The target was a DUF982 domain-containing protein from Hyphomicrobiales.

Target sequence: MSEKTFATPIHLKLSSKRQTVVRTVWEAHELLRQWPGRRGREYRAALQRCLDALDGLTSVNRASRCFAAAARESGLLLA

Starting nanobody (VHH), numbered sequentially along the chain: QVQLQESGGGLVQAGGSLRLSCAVSGSTVRILTIDWYRQAPGKQRELVASLVGRRYLYYADSVKGRFTITRDNAKNTVYLQMNSLKPEDTAVYYCHAFSISGGSDPSSLHYWGQGTQVTVSS

Backbone model:
Amino acid sequence: MSEKTFATPIHLKLSSKRQTVVRTVWEAHELLRQWPGRRGREYRAALQRCLDALDGLTSVNRASRCFAAAARESGLLLA
Amino acid sequence: QVQLQESGGGLVQAGGSLRLSCAVSGSTVRILTIDWYRQAPGKQRELVASLVGRRYLYYADSVKGRFTITRDNAKNTVYLQMNSLKPEDTAVYYCHAFSISGGSDPSSLHYWGQGTQVTVSS
């Protein structure tokens, strides 16, 4: 059982026909490594917060919010 | 520029052990994640283990309990201890490092070693 599960899964639209659901900090980290969107300010914050959350240095909820912000920055966030 | 050099591969009987090393040199960028991947002939490269940030460890289900990734910062080296080896662990093992460039618009940086062959005979 993963200890780093998002309270609410984050839904992304990666292309016109491709969607994915991100449920854990690990999955978010993996996607950030192969990020299809902009790597702007919110991307940098998300990457660092996911690393910190995996290390137990910040909350999963904070990593989730930062990851959602990165997805929004790149126009990938659904609803 | 980051350079990764694997060593420690070889031929071993099933049930045996090997320790792979990945020496990291030439880096002026912060390495965020060090991974071990493997690729058997005719198969896609698969993630085996990761050391993420300072302490987070990931293992593929197929190697959990048998493989251990560790780091020696004094030697700038990451290890993969492989115990209870099975013929299906036979593959070329690759060290991989992930980083990002500096600045306000970072690029993803991926570095790969040359690979080291591990062959497990029955």

All structures and effects on binding described here were computed, and none has been checked by experiment.

## Trial 1: Tyr58

The first substitution was tyrosine 58 to lysine, in the binder's CDR2, where the tyrosine lay against target Trp26. The binder was predicted to hold the target about as tightly as the starting design, which remained the incumbent. Lys58 also rested on Trp26, so its long aliphatic stem could probably stand in for the ring.

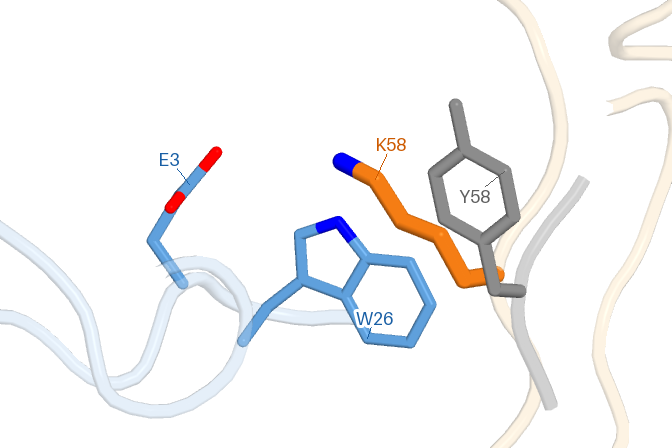
Tyrosine 58 to lysine near target Glu3 and Trp26, with the old side chain in gray, the new one in orange and target residues in blue. The close-ups each come from a single predicted structure, whose polar contacts are dashed; the description keeps to bonds found in a majority of the models.

## Trial 2: Phe98

In CDR3, phenylalanine 98 to glutamine replaced a ring that packed against target Arg33 and Leu47. The predicted outcome was a large loss relative to the incumbent, and the substitution was dropped. No reliable complex emerged, so there were no new contacts to inspect. A polar amide was presumably a poor substitute for a ring that could cover both a leucine and an arginine side chain.

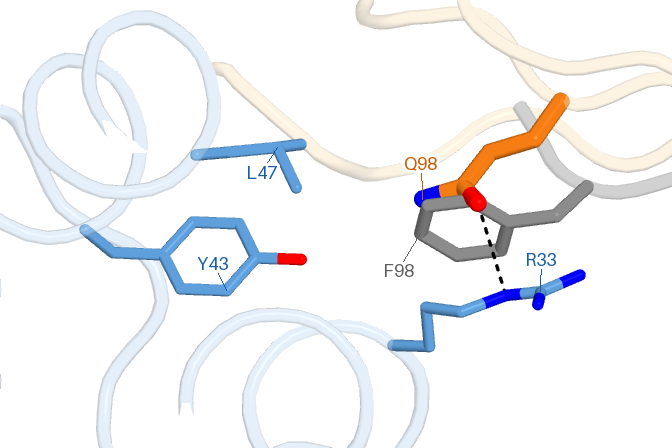
Phenylalanine 98 to glutamine, with target Arg33, Tyr43 and Leu47.

## Trial 3: Phe98

Phenylalanine 98 to isoleucine put a branched hydrocarbon in place of the same ring beside target Arg33 and Leu47. With it, the binder was expected to bind far worse than the incumbent, which stayed. Again the binder could not be placed with any certainty. Hydrophobicity alone was apparently not enough, and the ring's reach or flat face probably mattered.

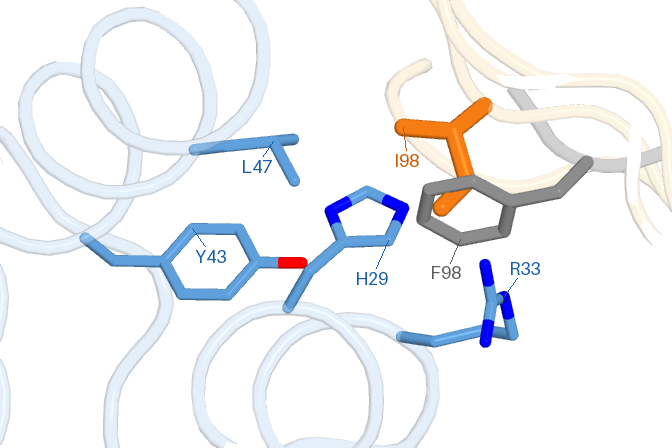
Phenylalanine 98 to isoleucine, with target His29, Arg33, Tyr43 and Leu47.

## Trial 4: Tyr56 and Phe98

This trial combined tyrosine 56 to phenylalanine with phenylalanine 98 to leucine. Tyr56, in CDR2, had leaned on target Trp26 and Leu54, and Phe98 on Arg33 and Leu47. Predicted binding fell far below the incumbent's, and neither substitution was kept. The model gave no dependable arrangement. Losing the ring at 98 was the likelier cause, given the previous trials, but the effect of removing the Tyr56 hydroxyl could not be separated.

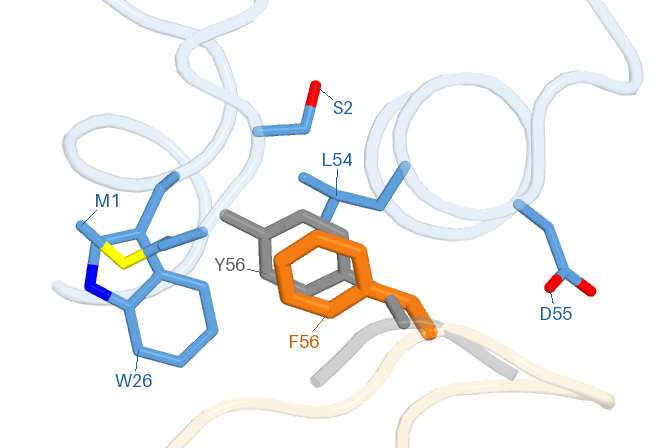
Tyrosine 56 to phenylalanine, with target Met1, Ser2, Trp26, Leu54 and Asp55.

## Trial 5: Gly53, Ser104 and Ser107

Glycine 53 to arginine, in CDR2, came with serine 104 to aspartate and serine 107 to threonine, in CDR3. Gly53 had only grazed target Leu51 and Asp55, Ser104 Arg39 and Arg44, and Ser107 Arg39. The modeled hold on the target was essentially unchanged, so the incumbent stood.

Arg53 formed salt bridges with target Asp52 and Asp55, packed against Leu51 and hydrogen-bonded to its backbone. Asp104 used its own backbone to bond with target Arg44, while Thr107 remained marginal. However, binder Leu32 lost target Leu47, binder Thr33 lost its bond to His29, and binder Ser50 left Trp26. These losses may have canceled the gains.

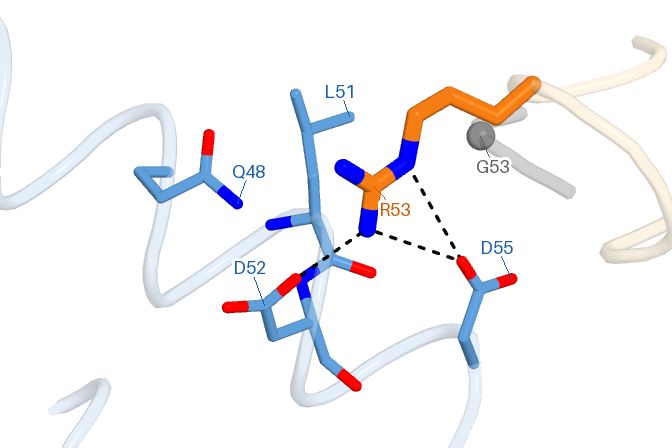
Glycine 53 to arginine, with target Gln48, Leu51, Asp52 and Asp55.

## Trial 6: Tyr58 and Phe98

Tyrosine 58 to asparagine was paired with phenylalanine 98 to leucine, removing the binder rings that touched target Trp26 and the Arg33/Leu47 patch, respectively. The target was predicted to be engaged far less well than by the incumbent, and the pair was discarded. No trustworthy binding mode was found. Position 58 had already tolerated lysine, so suspicion fell on Leu98, although asparagine was not thereby cleared.

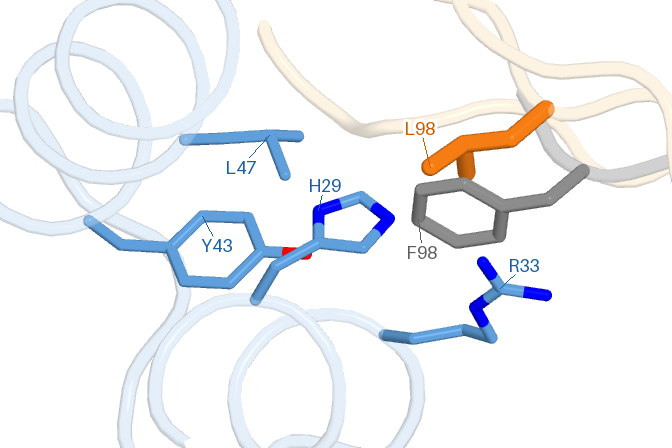
Phenylalanine 98 to leucine, with target His29, Arg33, Tyr43 and Leu47.

## Trial 7: Ser50 and Ser107

Next came serine 50 to histidine and serine 107 to tyrosine. Ser50, in CDR2, sat against target Trp26, whereas Ser107 just brushed Arg39. This binder was predicted to bind much more loosely than the incumbent and was set aside. Its position on the target was left unresolved. A histidine may have crowded Trp26 where a serine fitted, but the tyrosine could also have contributed.

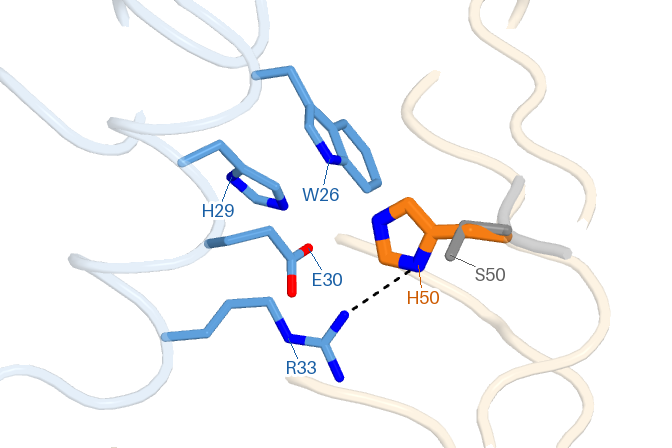
Serine 50 to histidine, with target Trp26, His29, Glu30 and Arg33.

## Trial 8: Phe98

Phenylalanine 98 to leucine was now made alone, at the contact with target Arg33 and Leu47. Against the incumbent, the computed result was a large loss, and Phe98 stayed. Once more there was no credible complex. Leucine by itself was thus enough to produce the kind of drop seen in trials 4 and 6, which therefore said little about Phe56 or Asn58. The site seemed to need an aromatic ring.

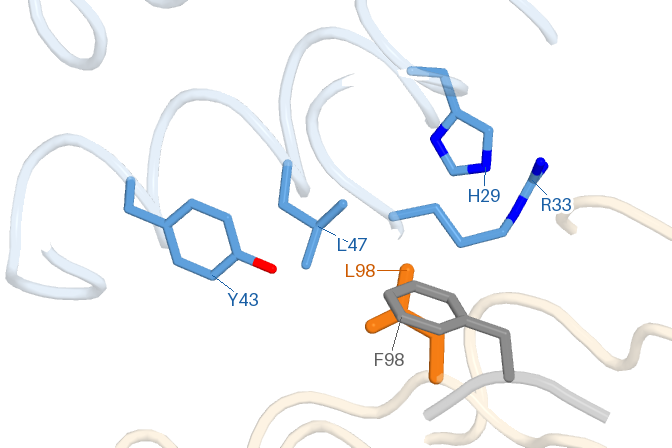
Phenylalanine 98 to leucine, shown among target His29, Arg33, Tyr43 and Leu47.

## Trial 9: Pro106

Proline 106 to alanine changed a CDR3 residue that packed against target Arg39 and Arg44. With alanine in place, the binder was expected to bind better, and it became the new incumbent. Ala106 made only glancing contact with target Arg39, Tyr43 and Arg44, so its packing did not explain the gain. Removing proline frees the backbone and restores an amide hydrogen, which may have let the loop settle more comfortably.

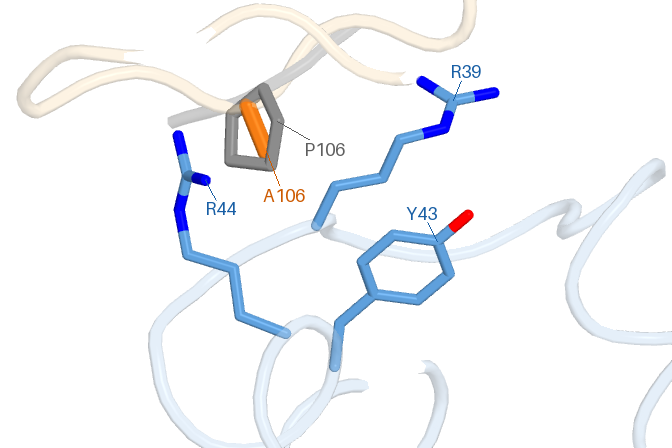
Proline 106 to alanine, with target Arg39, Tyr43 and Arg44.

## Trial 10: Ile100, Ser101 and Ala106

This CDR3 trial made isoleucine 100 to methionine, serine 101 to threonine and alanine 106 to proline. Ile100 had rested on target Leu47, the Ser101 backbone had hydrogen-bonded to Arg44, and Ala106 had skimmed Arg39, Tyr43 and Arg44. Predicted binding was down against the incumbent, and none of the three was retained.

Met100 reached target Arg44 as well as Leu47, and Pro106 packed against Arg39. But Thr101 had no stable contact, and binder Gly103 also lost its backbone bond to Arg44. A shifted loop was a plausible cause. The returning proline fitted that reading, though the other substitutions may have shared responsibility.

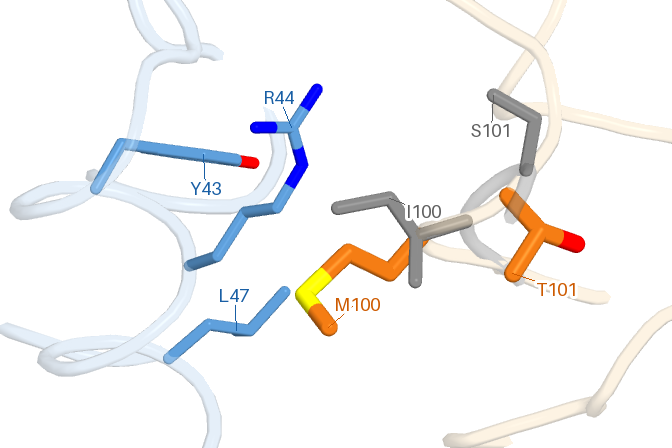
Isoleucine 100 to methionine and serine 101 to threonine, with target Tyr43, Arg44 and Leu47.

## Trial 11: Phe98

Phenylalanine 98 to tyrosine added a hydroxyl to the ring lying against target Arg33 and Leu47. The modeled hold loosened, though less severely than with the other replacements here, and the incumbent was kept. Tyr98 still packed against Arg33 and gained a hydrogen bond to target Tyr43, but no longer packed against Leu47. Accommodating the hydroxyl probably moved the ring off a hydrophobic contact worth more than the new bond.

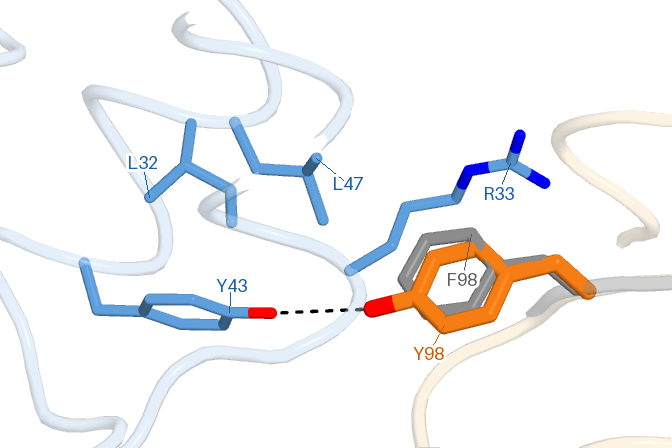
Phenylalanine 98 to tyrosine, with target Leu32, Arg33, Tyr43 and Leu47.

## Trial 12: Thr28 and Ser108

Threonine 28 to glycine, in CDR1, accompanied serine 108 to valine, in CDR3. Thr28 had no consistent contact with the target, while Ser108 hydrogen-bonded to target Arg39. The target was predicted to be engaged better than by the incumbent, and both substitutions were carried forward.

Val108 packed against Arg39, and Gly28 stayed clear of the target. Binder Thr33 gained packing on target Arg33, and binder Tyr56 on Met1. Valine may have suited the arginine's hydrocarbon stem, but an indirect effect of glycine on CDR1 could not be excluded.

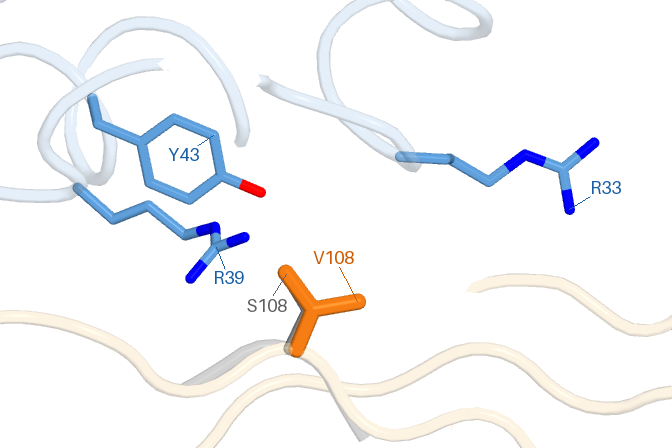
Serine 108 to valine, with target Arg33, Arg39 and Tyr43.

## Trial 13: Thr33, Ser50 and Phe98

Threonine 33 to phenylalanine, serine 50 to tyrosine and phenylalanine 98 to leucine were made together. Thr33, in CDR1, had hydrogen-bonded to target His29 and touched Arg33. Ser50 had contacted Trp26, and Phe98 Arg33 and Leu47. The binder was predicted to bind far more loosely than the incumbent, and the set was rejected. No convincing docking remained. Leu98 could account for that alone, so crowding by the two new rings was only a possibility.

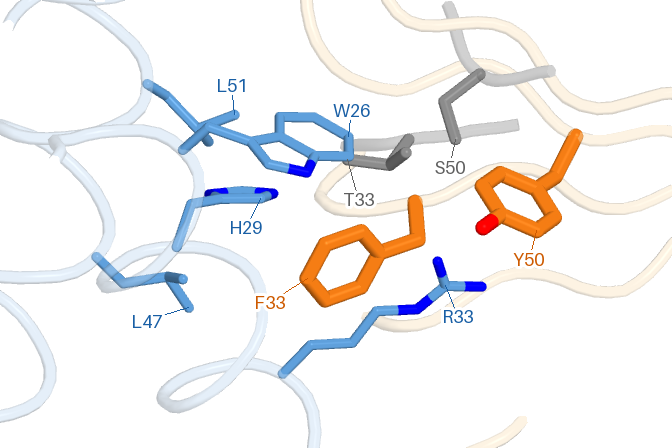
Threonine 33 to phenylalanine and serine 50 to tyrosine, with target Trp26, His29, Arg33, Leu47 and Leu51.

## Trial 14: Ser107

Serine 107 to glutamate altered a CDR3 residue that by now had no lasting contact with the target. The predicted outcome was a wash, and the incumbent kept its serine. Glu107 found no partner either, and binder Tyr56 lost its contact with target Met1. The added charge probably faced solvent, despite the arginines on this part of the target.

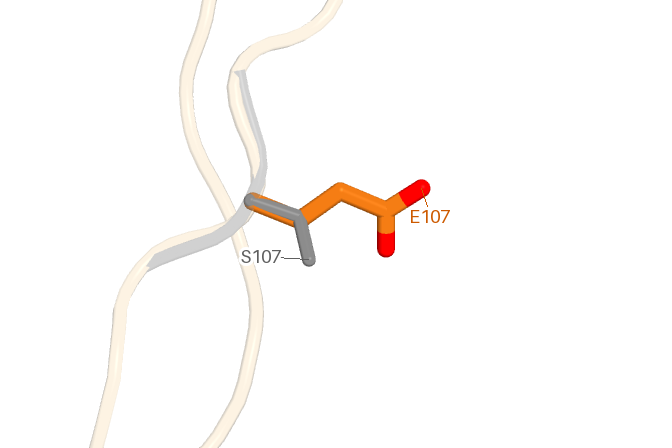
Serine 107 to glutamate, with no target residue near enough to be drawn.

## Trial 15: Ile34, Tyr58 and Ser107

Isoleucine 34 to methionine, in CDR1, was combined with tyrosine 58 to lysine and serine 107 to glutamate. Neither Ile34 nor Ser107 touched the target consistently, while Tyr58 lay against target Met1 and Trp26. This binder was expected to bind better than the incumbent and took its place.

Lys58 kept only Trp26, Glu107 grazed target Arg39, and Met34 made no stable contact. Binder Thr33 lost its packing on target Arg33, and binder Tyr56 lost Met1. The contacts did not explain the gain. Lys58 and Glu107 had each been neutral in earlier backgrounds, so Met34 may have helped from within the fold, or the combination may have mattered.

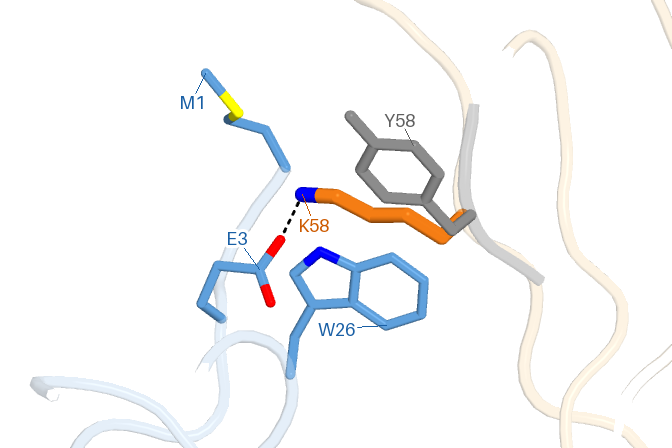
Tyrosine 58 to lysine, with target Met1, Glu3 and Trp26.

## Trial 16: Val52

Valine 52 to alanine shortened a CDR2 side chain that packed against target Trp26, His29 and Leu54. Predicted binding was up against the incumbent, and the substitution was kept. Ala52 only lightly touched those residues, along with target Leu51 and Asp55. Binder Thr33 regained its packing on target Arg33, while the binder's framework Leu47 lost Trp26. The smaller side chain may have let neighboring residues seat better against the target's helices.

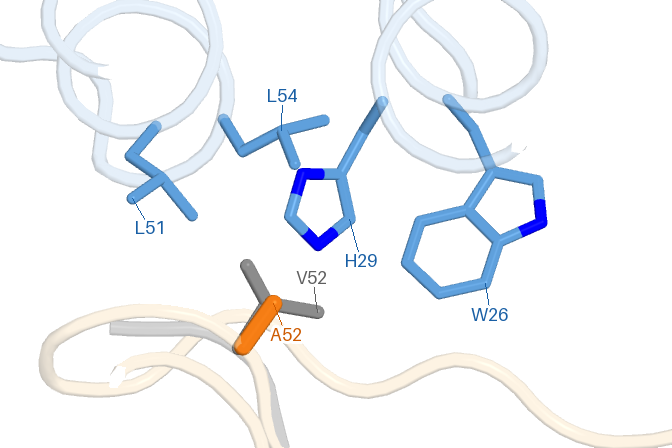
Valine 52 to alanine, with target Trp26, His29, Leu51 and Leu54.

## The resulting design

The design from trial 16 was the best overall, with a confidently modeled interface and predicted binding far better than at the start. It carried Gly28, Met34, Ala52, Lys58, Ala106, Glu107 and Val108.

Final sequence: QVQLQESGGGLVQAGGSLRLSCAVSGSGVRILTMDWYRQAPGKQRELVASLAGRRYLKYADSVKGRFTITRDNAKNTVYLQMNSLKPEDTAVYYCHAFSISGGSDAEVLHYWGQGTQVTVSS

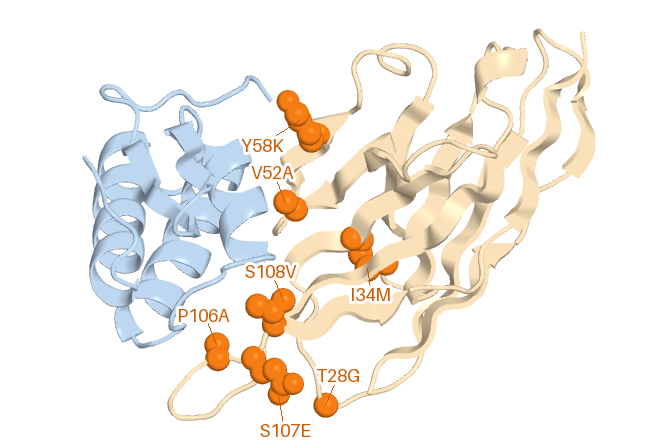
The whole final complex, with the target in pale blue, the binder in pale orange and the side chains that differ from the start as orange spheres.

The predictions most clearly favored phenylalanine at binder position 98, against target His29, Arg33 and Leu47. Around it, binder Leu32 and Ile100 covered target Leu47, binder Thr33 bonded to His29, and binder Asp35 and His110 held Arg33 through a salt bridge and a bond to its backbone. These supporting residues were not tested individually.

Around target Trp26, the favored design had small side chains at binder positions 50 and 52, with Tyr56 and Lys58 packing alongside. Lys58 also formed a salt bridge with target Glu3 in the final model, while the backbone of binder residues 54 to 56 bonded to target Asp55.

At the target's arginine-rich patch, the predictions favored alanine at binder position 106, whose backbone ended up bonded to Arg39. Binder Val108 packed against that arginine, Asp105 paired with Arg38, and the backbones of Ser101 and Gly103 bonded to Arg44.

They argued against glutamine, isoleucine, leucine or tyrosine at binder position 98, against proline at 106 and, less certainly, against bulk at 50. New hydrogen bonds and salt bridges brought no predicted gain when existing packing was lost along the way.